Replacements in a minibinder against a Salsipaludibacter albus protein

The target was a cupredoxin domain-containing protein from Salsipaludibacter albus.

Target sequence: MRSSTVQLITLATVVALVACGDASPGAASTPDATSATPVATADSPTSEAAAVAIEAKALEWHYTPDAWTVAAGEAFTLEFNNAGGVEHDWTALKLEEDIEKLAEFEESKVLLEVAEVPSHESRTETFTIEEPGTYQVICTVSGHFNTGMAGTLTVE

Starting binder sequence: SVMEFRRKLEEAYERAIREDTEEAFDEFFDVIRGNRSVHDMAEEAPEVYYLIVEYFEEVVRRWEAAQ

All structures were predicted, and every binding outcome was computed from them rather than measured.

The first mutant carried V38L, in the binder's third helix. Predicted binding improved. Valine had packed against target E60, whereas leucine reached target W61, and binder Y49 and V53 each added a contact with E60. The longer hydrophobic side chain probably suited the tryptophan ring. L38 was carried forward.

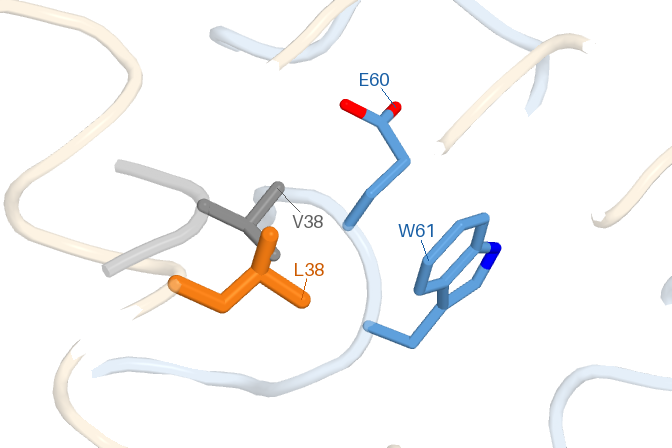
V38L beside target E60 and W61, with the old side chain in gray, the new one in orange and target residues in blue. Each close-up shows one of several predicted models, with close polar atoms joined by dashes; the description keeps to bonds found in a majority of the models.

The next mutant combined V53L and E64L in the fourth helix, and was expected to bind more tightly than the best design so far. L53 kept valine's contacts with target E60 and W61 and extended to V86. L64 only grazed target S142, to which glutamate had hydrogen bonded. Binder Y49 gained a hydrogen bond to the target's G85 backbone but lost some contact with E60, and binder H39 left target H62. Wider hydrophobic packing may have helped, but neither replacement was tested alone. Both were kept.

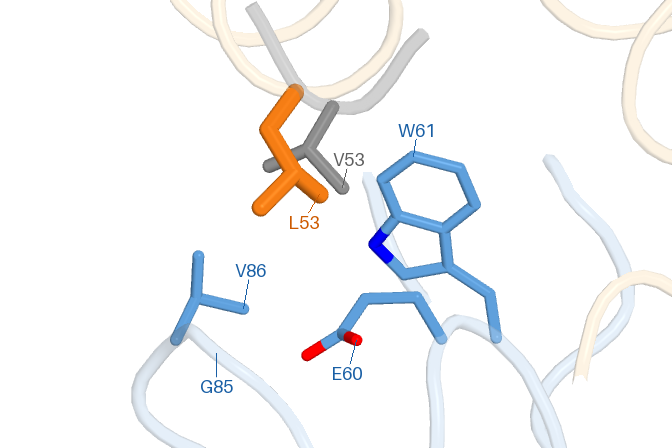
V53L with target E60, W61, G85 and V86.

R33H, in a binder loop, produced far looser predicted binding than the best design so far. Arginine had hydrogen bonded to the backbone of target N146 and packed against T147. Histidine touched T147 and G148 but lost the bond, probably for lack of reach. R33 stayed.

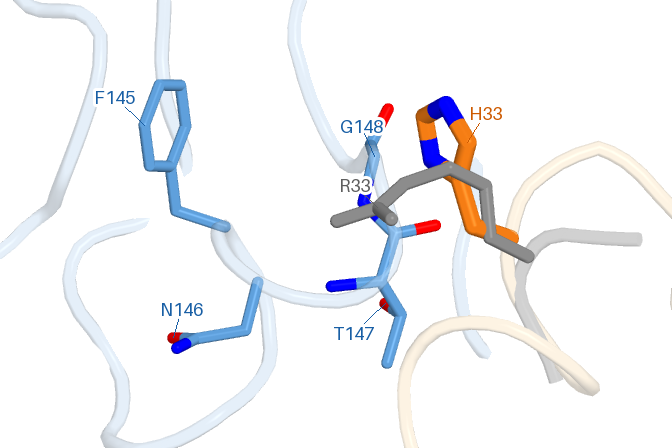
R33H with target F145, N146, T147 and G148.

The loop mutant R36N had about the same predicted affinity as the best design so far. Arginine had only brushed target H62 and G148, and asparagine made no lasting contact, while binder L53 slipped off target V86. Position 36 seemed to contribute little in this design, and R36 was retained.

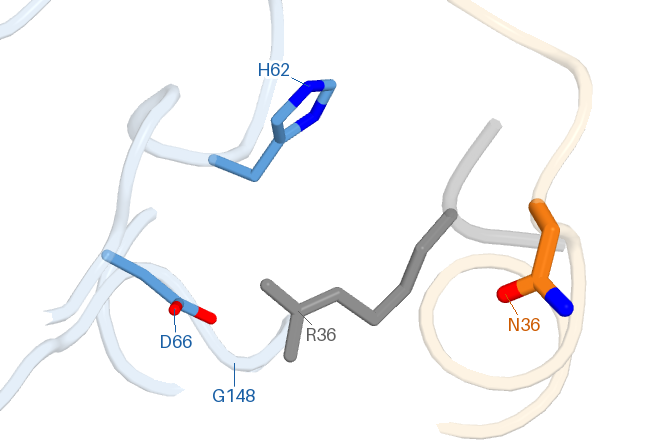
R36N with target H62, D66 and G148.

Modelled binding worsened greatly with R33L and I52L together. L33 still lay against target T147, but its hydrocarbon side chain could not bond to the N146 backbone. In the fourth helix, L52 packed on target W61 as isoleucine had, and binder Y49 lost its bond to target G85. The loss at position 33 was a plausible cause, though the two effects were not separated. Neither replacement was kept.

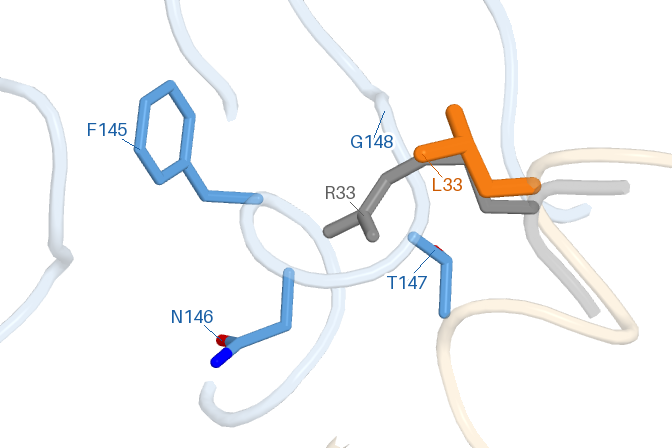
R33L with target F145, N146, T147 and G148.

With R33N, the binder was expected to bind much less tightly. Asparagine touched target T147 but, although able to donate hydrogen bonds, made none to N146, suggesting that polarity needed length too. Binder H39 regained target H62, while Y49 and L53 lost target G85 and V86, respectively. The mutant was dropped.

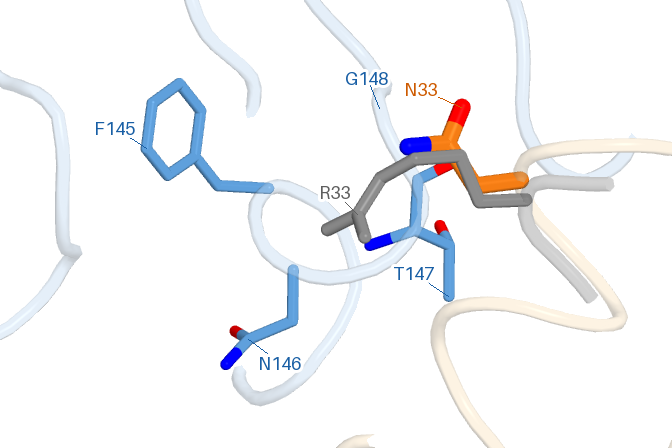
R33N with target F145, N146, T147 and G148.

R33Y produced far looser computed binding than the best design so far. The complex could not be modelled reliably, so tyrosine's contacts were unknown. A rigid ring may have been a poor substitute for the flexible arginine that reached target N146. R33 remained.

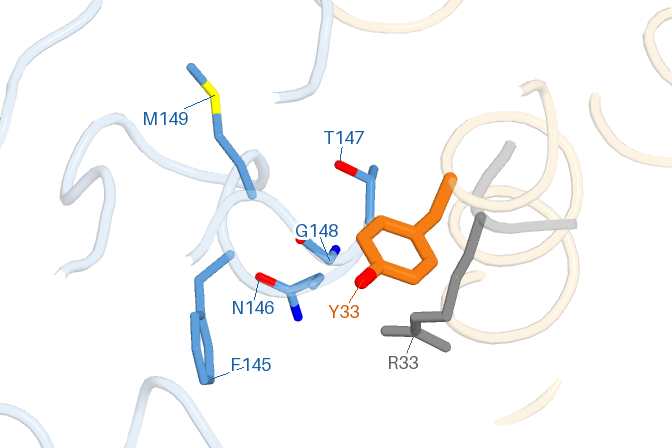
R33Y laid onto the earlier design's pose, with target F145 through M149.

The predicted affinity of F29S, in the binder's second helix, was much lower than that of the best design so far. Phenylalanine had covered target G143, N146 and T147. The serine mutant had no dependable placement on the target, perhaps because so small a side chain removed most of that packing surface. F29 was kept.

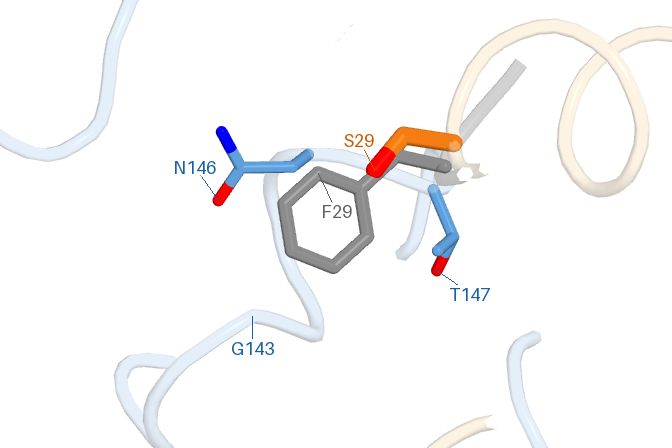
F29S with target G143, N146 and T147.

Predicted binding worsened sharply with L53Q. Leucine had packed against target E60, W61 and V86, whereas glutamine merely skimmed the first two, and binder Y49 lost its bond to target G85. A polar amide seemed ill suited to the tryptophan and valine surface. L53 stayed.

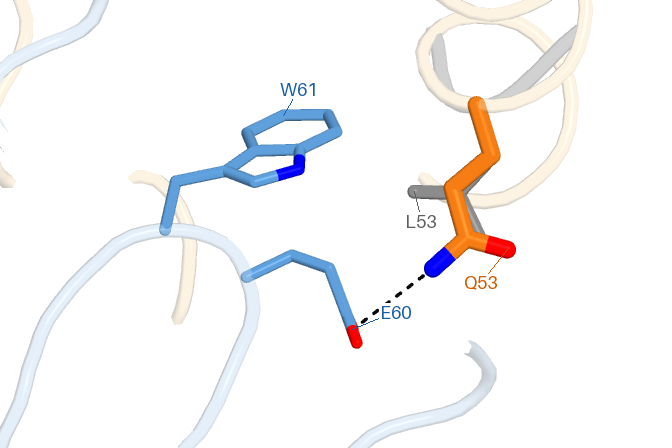
L53Q with target E60 and W61, the old binder laid onto the new pose.

With F29V, the binder was expected to bind far less tightly. Valine retained only target T147 of phenylalanine's three partners. Binder F25 picked up target N146, but binder R33 and W63 both lost it. Together with the serine result, this suggested that position 29 needed bulk as well as hydrophobicity. The replacement was discarded.

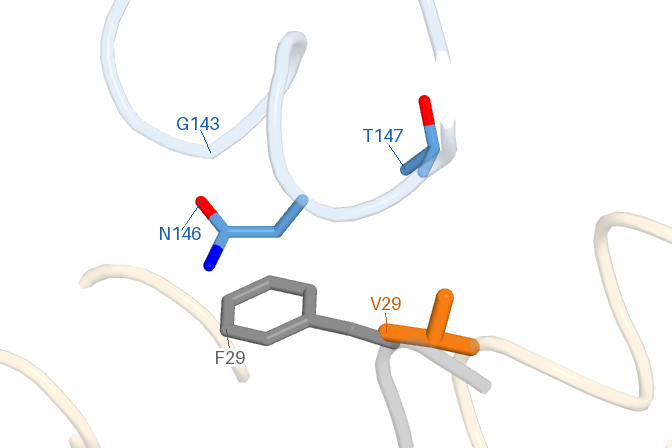
F29V with target G143, N146 and T147.

H39D, in the third helix, produced tighter predicted binding than the best design so far. Aspartate preserved histidine's packing on target L59 and added a hydrogen bond to H62. Binder R36 now bonded to target H62 and T64, although binder I52 left W61. The carboxylate offered a good acceptor for the target histidine and may also have helped position the nearby arginine. D39 was carried forward.

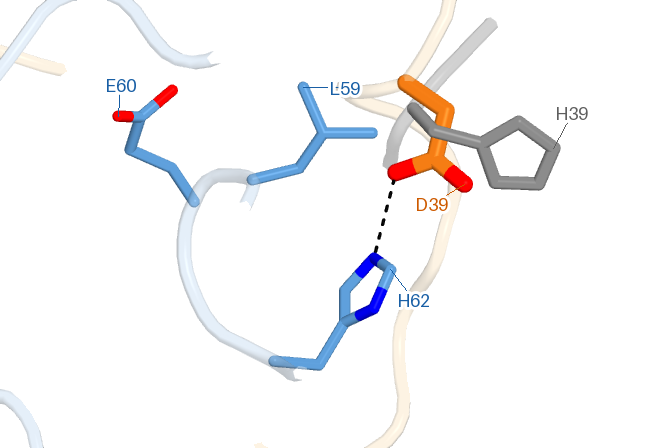
H39D with target L59, E60 and H62.

The L38Y mutant's modelled affinity was far lower than that of the best design so far. Leucine had rested on target W61, but tyrosine found no stable partner. Binder I52 returned to W61, and R36 lost its bond to target T64. Leucine had been favored over valine here, but the larger aromatic ring apparently did not fit the same space. L38 remained.

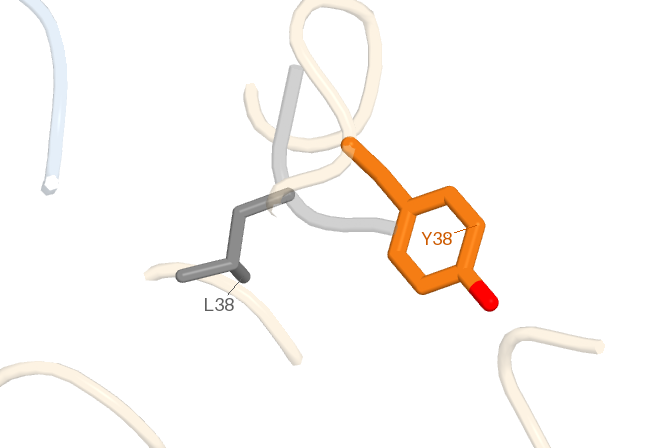
L38Y, with the old binder laid onto the new pose and no target residue close enough to draw.

Computed binding worsened greatly with R33Q and L64H together. Glutamine kept arginine's packing on target T147 and G148 but not its bond to N146. H64 packed against and hydrogen bonded to target S142, which leucine had hardly reached, and binder I52 regained target W61. The missing N146 bond echoed earlier replacements of R33, though a cost from H64 could not be excluded. Neither was kept.

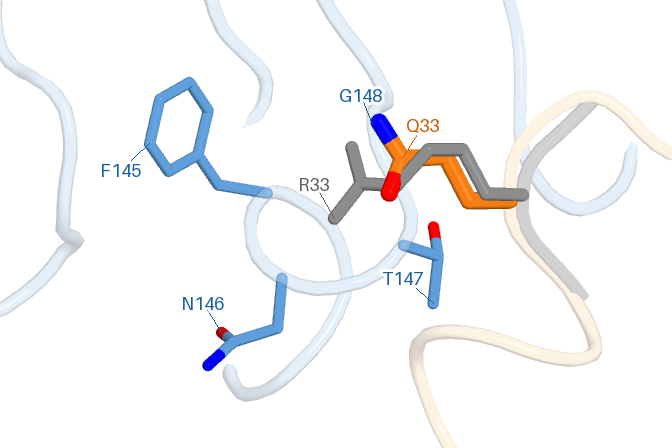
R33Q with target F145, N146, T147 and G148.

With L53H, the binder was expected to bind less tightly. Histidine still packed on target E60 and W61 and even hydrogen bonded to E60, but it missed V86. Binder I52 regained W61, while R36 lost its bonds to target H62 and T64. As with glutamine, a polar side chain seemed to serve this spot less well than leucine, which was retained.

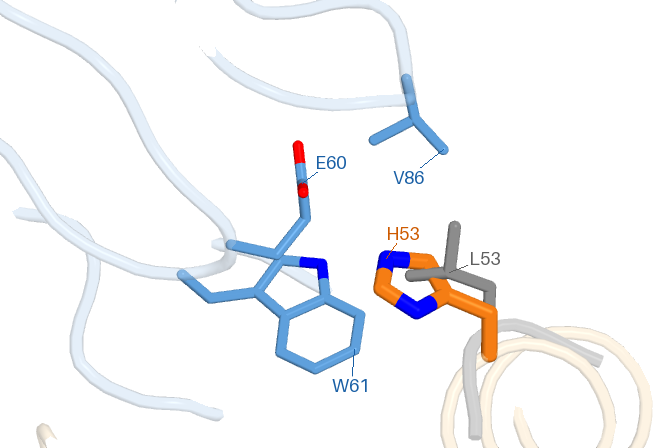
L53H with target E60, W61 and V86.

F56V, in the fourth helix, produced much looser predicted binding than the best design so far. Phenylalanine had spanned target W61, G143, H144 and T147, and valine reached only W61. Binder V60 picked up G143, but this apparently could not replace a ring bridging two parts of the target. F56 stayed.

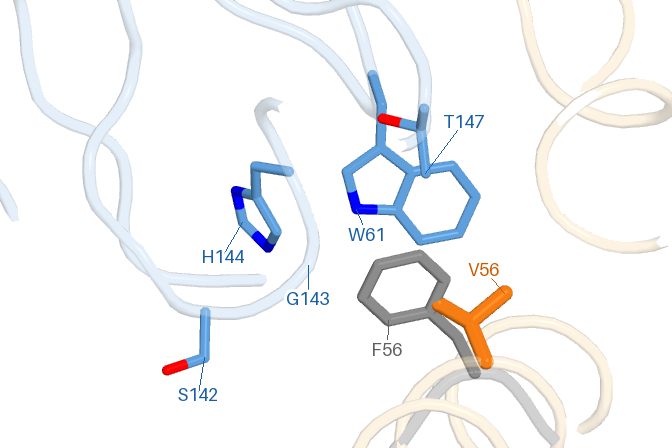
F56V with target W61, S142, G143, H144 and T147.

The predicted affinity of Y49D, also in the fourth helix, was far lower than that of the best design so far. Tyrosine had hydrogen bonded to target E60 and the G85 backbone, whereas aspartate held no contact. Binder R36 lost both its bonds, and I52 regained target W61. Aspartate was probably too short, and its charge may have been repelled by E60. Y49 was kept.

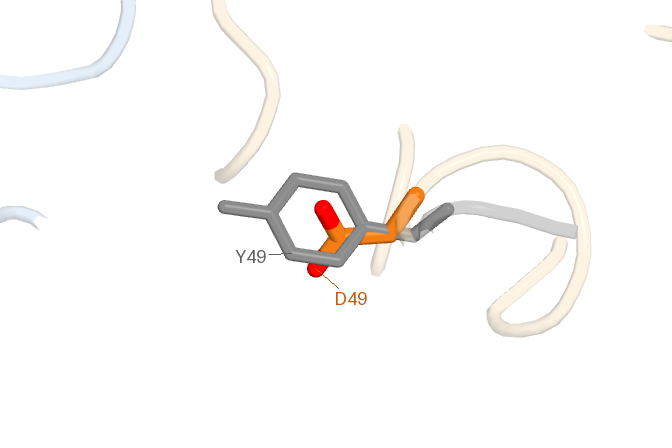
Y49D, with the old binder laid onto the new pose and no target residue near enough to show.

The best design overall carried V38L, H39D, V53L and E64L. Its interface was modelled with confidence, and it was predicted to bind far more tightly than the starting binder.

Final binder sequence: SVMEFRRKLEEAYERAIREDTEEAFDEFFDVIRGNRSLDDMAEEAPEVYYLILEYFEEVVRRWLAAQ

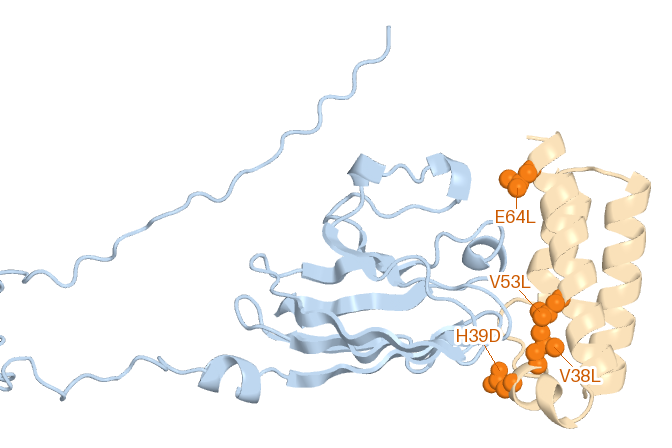
The final complex, with the target in pale blue, the binder in pale orange and side chains that differ from the start as orange spheres.

The predictions favored hydrophobic packing around target W61, supplied by binder I32, L38, L53 and F56, with L53 also reaching target V86. They favored large aromatic rings at binder positions 29 and 56 against the target stretch from G143 to T147. The preferred polar partners were binder R33 for the target's N146 backbone, Y49 for E60 and the G85 backbone, and D39 for H62. Binder R36 bonded to target H62 and T64 once D39 was present, but was not retested in that setting, and the value of L64 was never isolated.

The predictions argued against small side chains at binder positions 29 and 56, tyrosine at 38, aspartate at 49, polar residues at 53 and every tested departure from R33. A new hydrogen bond did not guarantee a predicted gain when established packing or other bonds were lost with it.